The starting design is a nanobody set against HicA, the toxin of a toxin-antitoxin pair from Fibrobacter, shown here as what may be a single domain.

Target: MFYFSKNREINDFCNELVNSHLWEYSRRGKHISIKRTIKETTLNLTVPTTPSDPDAALRFRNKYRRLIRQYLIDNNIISA

Starting nanobody: QVQLVETGGGLVQAGGSLRLSCATSGFDIFDFPMGWYRQAPGKERELVASIYRGGTADYADSVKGRFTISRDNAKNTISLEMNSLKPDDTAVYYCNIVLAPDMSLDNWGQGTQVTVSS

Predicted structure:
Amino acid sequence: MFYFSKNREINDFCNELVNSHLWEYSRRGKHISIKRTIKETTLNLTVPTTPSDPDAALRFRNKYRRLIRQYLIDNNIISA
Amino acid sequence: QVQLVETGGGLVQAGGSLRLSCATSGFDIFDFPMGWYRQAPGKERELVASIYRGGTADYADSVKGRFTISRDNAKNTISLEMNSLKPDDTAVYYCNIVLAPDMSLDNWGQGTQVTVSS
């Protein structure tokens, strides 16, 4: 298990993605990310490490959904 | 464009077995975790089995030991072998991409009905 965030929901979500063996923990200094390469595309999502607001987990999950959805649209897997 | 076609459902007596199949097109199933979901009348759709790159599988506690998910990357298909079926397994079964533990595509196939009689 990796440490991603003070927010338990975000931390659990990121660790579940890494446990799928498709996403990787990445750290550059104090910045923690999850990243994944599909064919020639690298997807990267910065993880909020110390969010204080009550909606932080929802916003992070929405960022993840938008990132994946854009990849799927760009590759003609789903329609815009 | 993604297409998901589920087959293999039917009526079976408790204790029986069925094998479901999911034909996919529009993407390479090797690139994504795949899963089987089910939806019983009056209930929300739930993930019952998932399979990841490398063949690792996860199961809901209610089906562990009875169901087996498998995939054939060359045929772009996934399967669900269901043994020791119970009336509580009665549902429409769907396959989909698993984007995250509680997140799938919004695109669904028609599903395949599994009915387990007592």

Every structure and binding effect here is computed, not measured, however believable it looks. Residues are numbered sequentially along each chain, without an antibody numbering scheme.

The nanobody's Q1 and V2 form backbone hydrogen bonds with the target's N76 and I77. CDR1 reaches target I38, K39, L72 and I77, while CDR2 rests by target S20 and L22. CDR3 lies across helices bearing target F13, E16, R61, Y64, R65 and I68. Each design mutates the baseline, the best nanobody so far.

## Positions 32 and 102

The nanobody's F32 nestles against target I38, Y71, L72 and I77, and its D102 forms a salt bridge with target R61. What happens with F to L at position 32 and D to Y at position 102?

The design ranks far lower, with no reliable placement on the target. A smaller hydrophobic side chain or a lost charge pair could each be responsible.

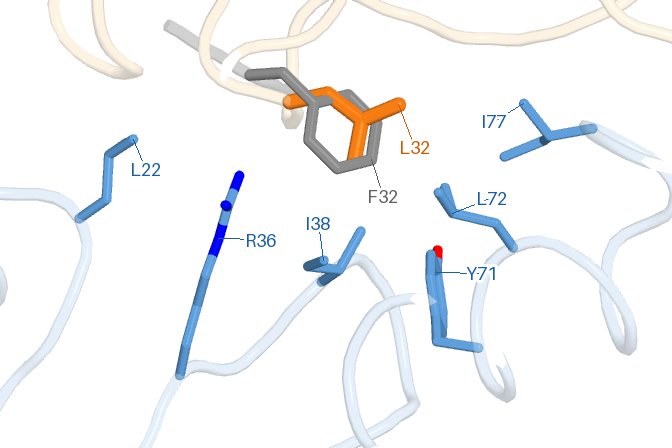
F to L at position 32 is shown near target I38, Y71, L72 and I77, with the old side chain gray, the new one orange and target residues blue. Only one of the repeated predictions is pictured each time, with dashes for its possible hydrogen bonds; the description keeps to bonds found in a majority of the models.

## Positions 28 and 53

D28 pairs with target K39, while R53 leans on target L22 near the like-charged R36. How does the nanobody fare with D to N at position 28 and R to S at position 53?

It scores far below the baseline, and its position is uncertain. Any relief from repulsion may be outweighed by losing the salt bridge or arginine's long, partly nonpolar chain.

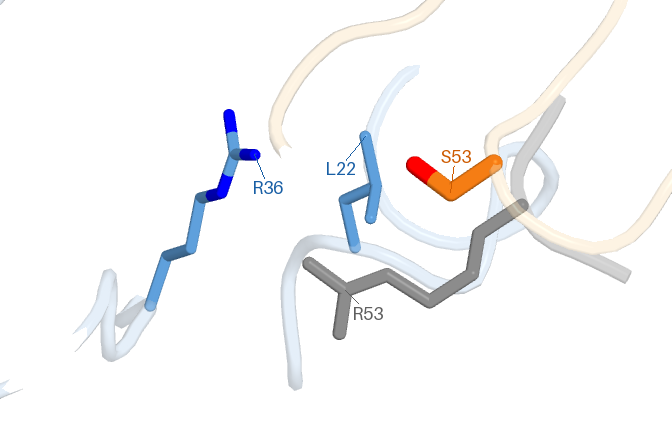
R to S at position 53 is shown near target L22 and R36, with the variant laid onto the baseline's pose.

## Positions 28 and 52

Take D to E at position 28, the partner of target K39, and Y to R at position 52, which touches target S20. Where does this design land?

It ranks far lower. R52 still meets S20, and CDR3 adds contacts with target Y64 and R61, but E28 only grazes K39. Keeping the charge evidently does not guarantee the salt bridge, though either mutation could cause the drop.

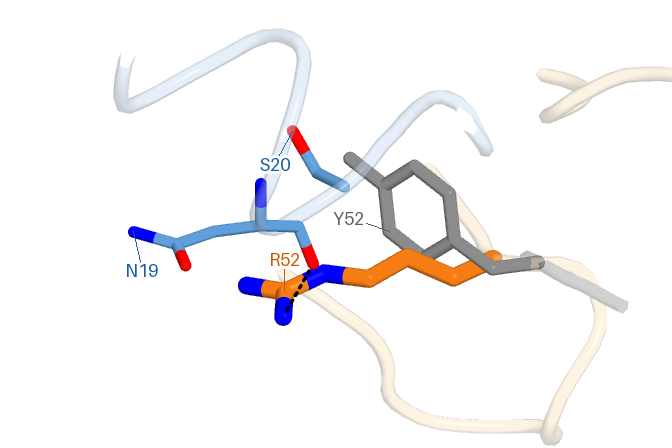
Y to R at position 52 appears beside target N19 and S20.

## Positions 33 and 52

P33 in CDR1 touches target L22, and Y52 in CDR2 touches target S20. What follows from P to V at position 33 and Y to T at position 52?

This design ranks higher and becomes the baseline. Both contacts persist, and the nanobody's P101 now reaches target F13. Compact, branched side chains may let the loops settle better, although the credit cannot be divided.

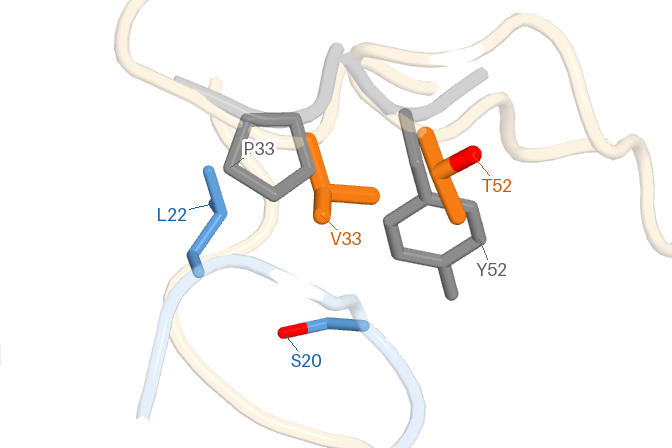
P to V at position 33 and Y to T at position 52 are drawn with target S20 and L22.

## Positions 28 and 53 again

D28 now only brushes target K39, and R53 still rests on target L22. What about D to I at position 28 with R to E at position 53?

The result falls far below the baseline, without a dependable pose. Glutamate might be expected to attract target R36, but no such benefit shows in this pairing.

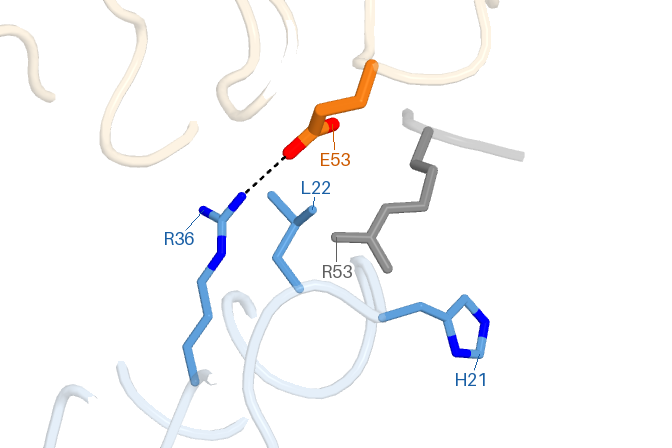
R to E at position 53 is shown among target H21, L22 and R36.

## Positions 102 and 106

In CDR3, D102 and D106 form salt bridges with target R61 and R65, respectively. What comes of D to Y at position 102 and D to V at position 106?

The design ranks far lower and cannot be placed with confidence. Removing both acids probably leaves the loop poorly matched to this positively charged helix.

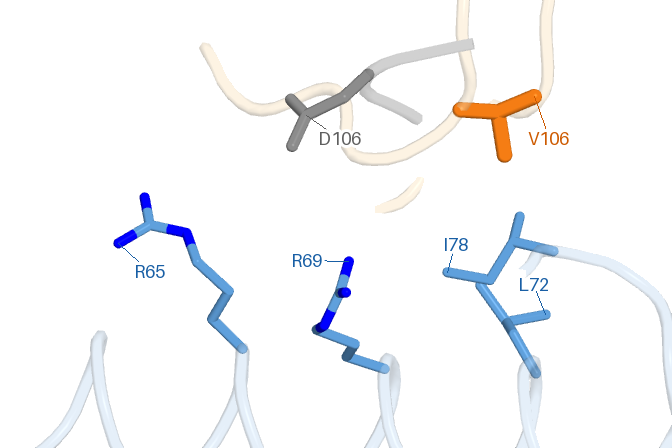
D to V at position 106 is shown with target R65, R69, L72 and I78.

## Positions 28 and 33

Next come D to E at position 28, lightly touching target K39, and V to P at position 33, against target L22. How does that combination compare?

It scores far below the baseline, and no trustworthy pose emerges. Restoring proline may constrain CDR1, but every design that replaces D28 has dropped sharply, so proline cannot take the blame alone.

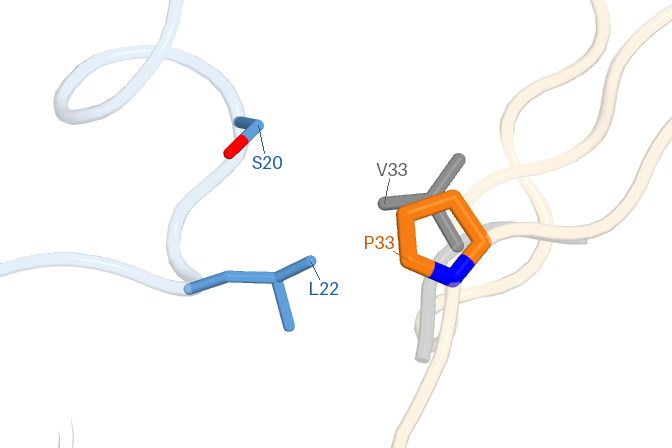
V to P at position 33 appears next to target S20 and L22.

## Positions 54 and 98

Neither G54 in CDR2 nor V98 in CDR3 keeps in touch with the target. What do G to Y at position 54 and V to I at position 98 do?

Together they rank higher, giving a new baseline. Y54 lies against target H21, while Q1 gains target I78 and V33 gains target S20. The ring plausibly covers unused surface, and I98, still without a lasting contact, could help from within.

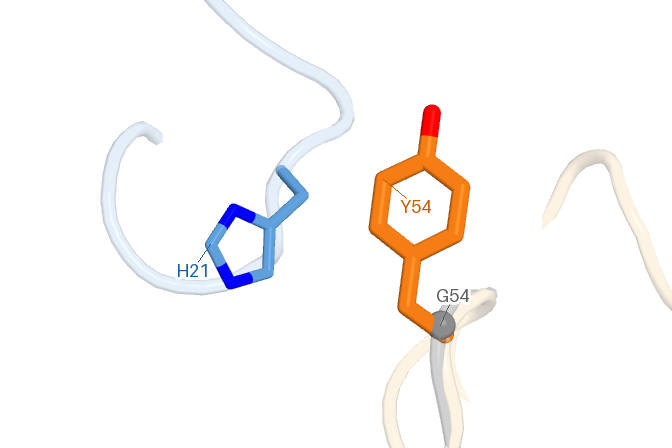
G to Y at position 54 is drawn beside target H21.

## Positions 32 and 101

F32 sits against target L72 and I77. P101 touches target F13 and E16, and its backbone hydrogen-bonds to target R61. What is the effect of F to D at position 32 and P to R at position 101?

The design ranks far lower. D32 meets target L22 instead, R101 keeps E16 but loses F13 and R61, and Q1 loses target N76 and I78. Although L105 gains target L72, charged residues seem poor substitutes on these largely hydrophobic patches.

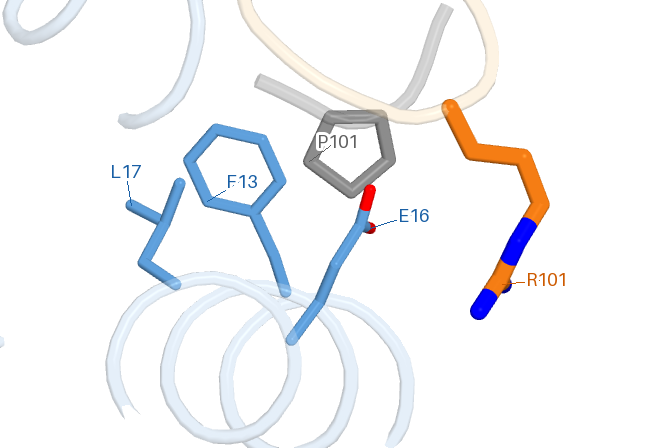
P to R at position 101 is shown with target F13, E16 and L17.

## Positions 56 and 104

T56 in CDR2 and S104 in CDR3 have no consistent target partners. Where do T to I at position 56 and S to P at position 104 leave the design?

It scores above the baseline and takes its place. I56 skims target H21, M103 gains target F13, and V33 loses target S20. P104 makes no regular contact, but may stiffen CDR3 in a useful shape.

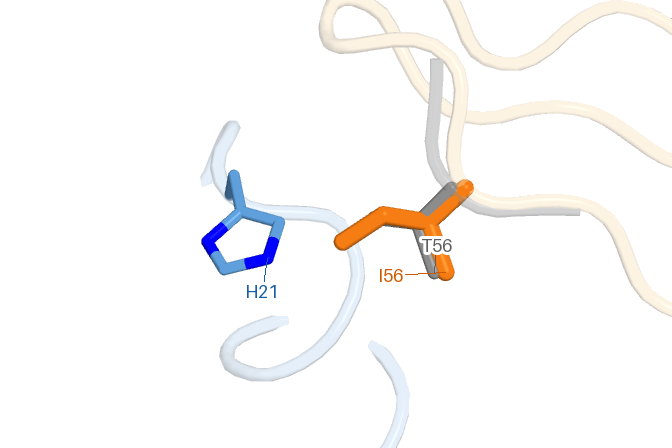
T to I at position 56 appears near target H21.

## Positions 27 and 99

F27 touches target I77. L99 lies against target I68 and L72, with a backbone hydrogen bond to target Y64. What if we make F to L at position 27 and L to F at position 99?

The pair ranks far lower. Both new residues keep their predecessors' partners, but F32 loses target I77. The contacts explain little, though this hydrophobic cluster may be sensitive to shape.

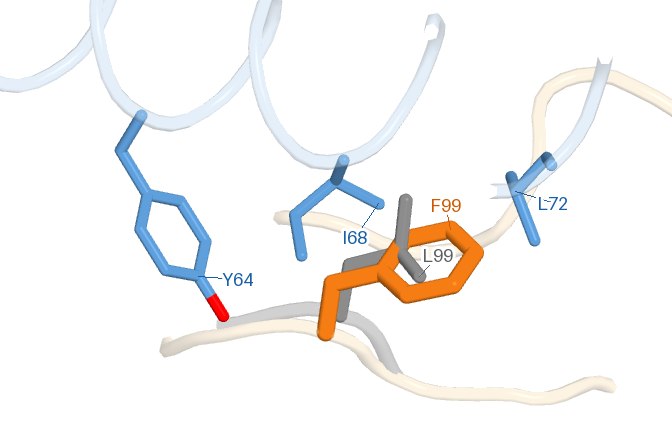
L to F at position 99 is drawn among target Y64, I68 and L72.

## Positions 31 and 53

D31 forms a salt bridge with target K39, touches I38 and hydrogen-bonds to R36 through the backbone. R53 rests on target L22, near R36. How do D to R at position 31 and R to Y at position 53 fare?

They score far below the baseline. Y53 keeps L22 and removes a like-charge pairing, but R31 creates another with K39, a likely cost. F32 also loses target I77, and L99 loses target L72.

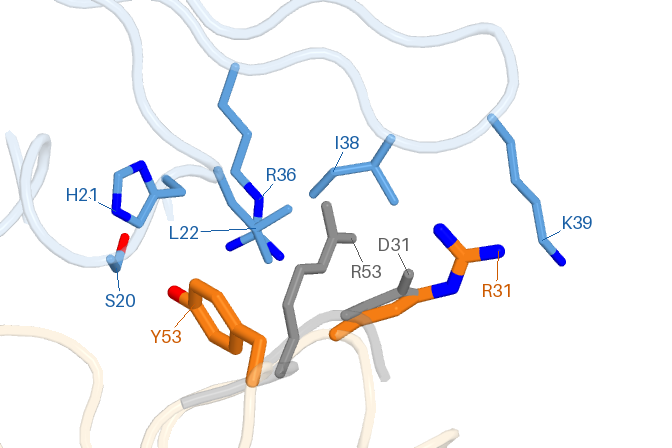
D to R at position 31 and R to Y at position 53 are shown with target L22, R36, I38 and K39.

## Positions 102 and 105

By now D102 is only in marginal contact with target R61, while L105 leans on target I78. What results from D to E at position 102 and L to A at position 105?

This design ranks far lower. E102 stays marginal, and A105 no longer holds I78. The lost hydrophobic contact is a plausible cause, though lengthening the acid may matter too.

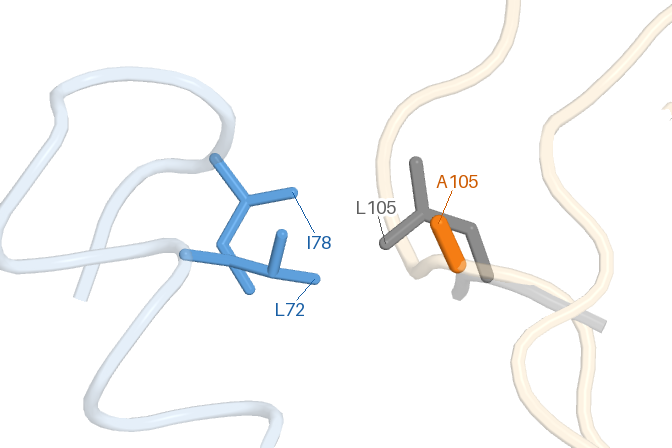
L to A at position 105 is shown near target L72 and I78.

## Positions 30 and 54

F30 grazes target L22, and Y54 covers target H21. What do we get from F to Y at position 30 and Y to L at position 54?

The design ranks about level with the baseline, which stays. Both contacts survive, V33 regains target S20, and R53 no longer crowds target R36. Position 54 apparently does not need an aromatic ring.

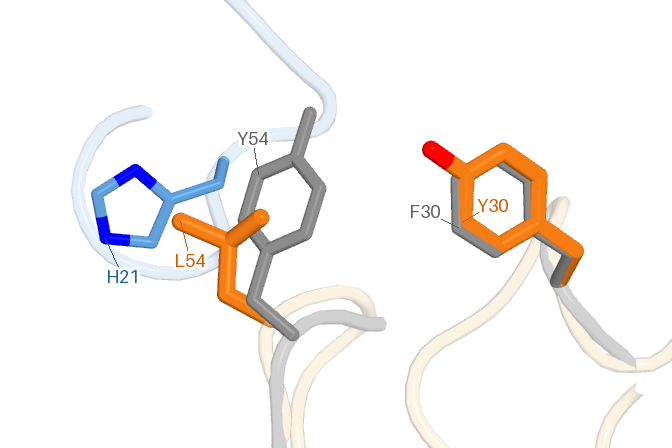
Y to L at position 54 and F to Y at position 30 are drawn with target H21.

## Positions 32 and 99

F32 and L99 share target L72, with F32 also touching I77 and L99 reaching I68 and Y64. How does the interface respond to F to R at position 32 and L to S at position 99?

The design scores far below the baseline and has no convincing pose. Charged and polar replacements probably leave the target's hydrophobic patch without a matching surface.

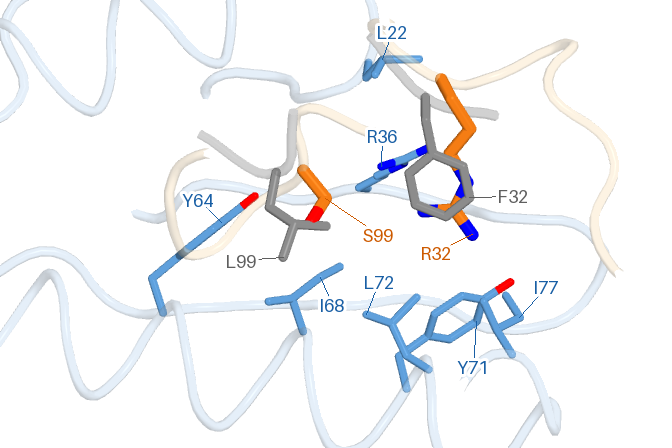
F to R at position 32 and L to S at position 99 appear near target I68, L72 and I77, with the variant overlaid on the baseline's pose.

## Positions 56 and 100

I56 skims target H21, and A100 touches target F13 and Y64. What happens after I to T at position 56 and A to G at position 100?

The ranking is essentially unchanged, and the baseline stands. T56 loses H21 and G100 only brushes target L17, but P101 gains L17, perhaps compensating. Isoleucine at position 56 looks dispensable, at least in this pairing.

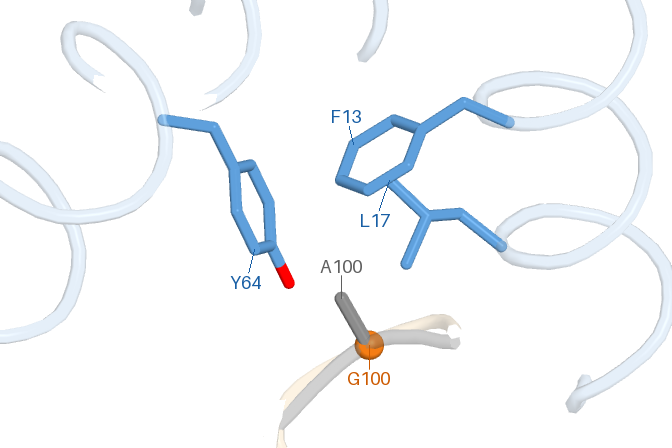
A to G at position 100 is shown with target F13, L17 and Y64.

## Positions 26 and 102

G26 lightly touches target N76 and I77, as D102 does target R61. Where do G to K at position 26 and D to H at position 102 place the design?

It ranks lower. Neither new residue holds a contact, and Q1 and V2 lose their hydrogen bonds, with Q3 bonding to target I77 instead. Lysine may push the nanobody's N-terminus out of register, while histidine removes an acid near R61.

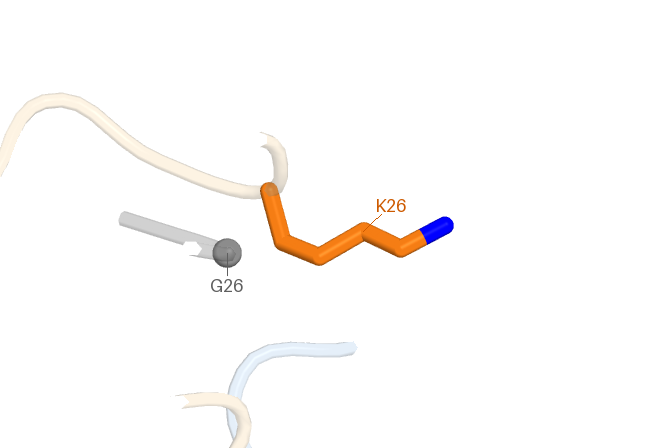
G to K at position 26 is shown, with no target residue close enough to draw.

## Positions 52 and 105

T52 rests against target S20, and L105 against target I78. What do T to S at position 52 and L to F at position 105 bring?

They rank far lower. S52 only grazes target S20 and H21. F105 adds target L72, but L99 loses it, and V2 and F32 lose their side-chain contact with target I77. The larger ring may be displacing its neighbors.

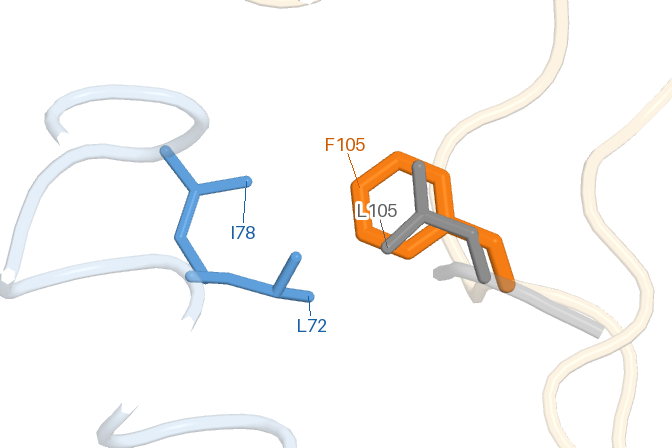
L to F at position 105 is drawn against target L72 and I78.

## Positions 52 and 100

With T52 on target S20 and A100 on target F13 and Y64, what comes of T to K at position 52 and A to G at position 100?

The design scores on a par with the baseline, which is kept. K52 retains S20 and hydrogen-bonds to the backbone of target N19, while Y54 loses target H21. G100 again brushes target L17 as P101 gains it, so gains and losses may cancel.

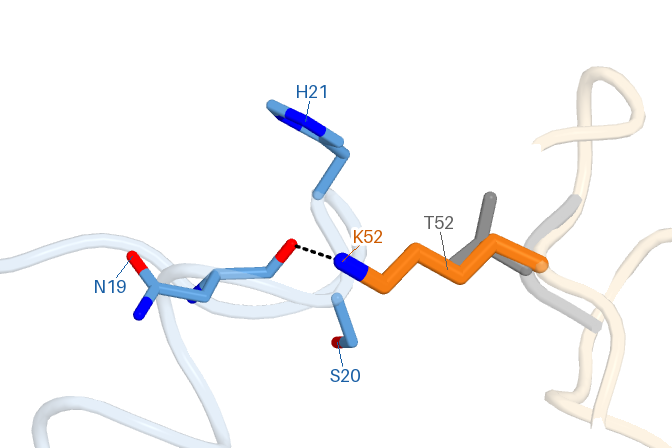
T to K at position 52 appears with target N19, S20 and H21.

## What this target wants

The best design carries V33, T52, Y54, I56, I98 and P104. It ranks far higher than the start, with a confidently predicted interface.

Final nanobody: QVQLVETGGGLVQAGGSLRLSCATSGFDIFDFVMGWYRQAPGKERELVASITRYGIADYADSVKGRFTISRDNAKNTISLEMNSLKPDDTAVYYCNIILAPDMPLDNWGQGTQVTVSS

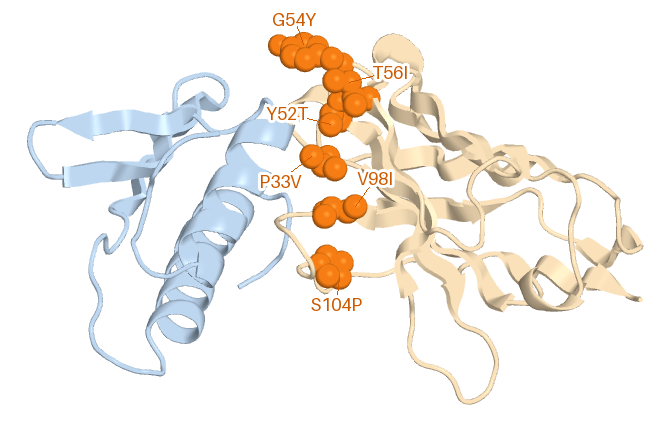
The final complex shows the target in pale blue and the nanobody in pale orange, with side chains that differ from the start as orange spheres.

Because mutations come in pairs, individual preferences remain inferences. The predictions favor a closely fitted hydrophobic center, with the nanobody's F27, F32, L99 and L105 against target I68, L72, I77 and I78. Designs that shrink, enlarge or add polarity to these residues all rank far lower. Alongside, P101 and M103 cover target F13, and Q1 and V2 bond to the target's C-terminal loop, which argues for keeping the nearby G26.

The predictions also favor aspartates at positions 28, 31, 102 and 106, toward the basic K39, R61 and R65 of the target, even where a salt bridge does not persist. Avoid a positive charge facing K39, and do not assume that glutamate can replace aspartate. R53 is worth keeping against target L22 despite the neighboring R36.

There is more freedom near target S20 and H21, where threonine or lysine at position 52 and tyrosine or leucine at position 54 appear in similarly ranked designs. Position 100 accepts alanine or glycine. The modelled gains come from adjusting this edge and the loop residues behind the interface, while the hydrophobic center and the acids stay in place.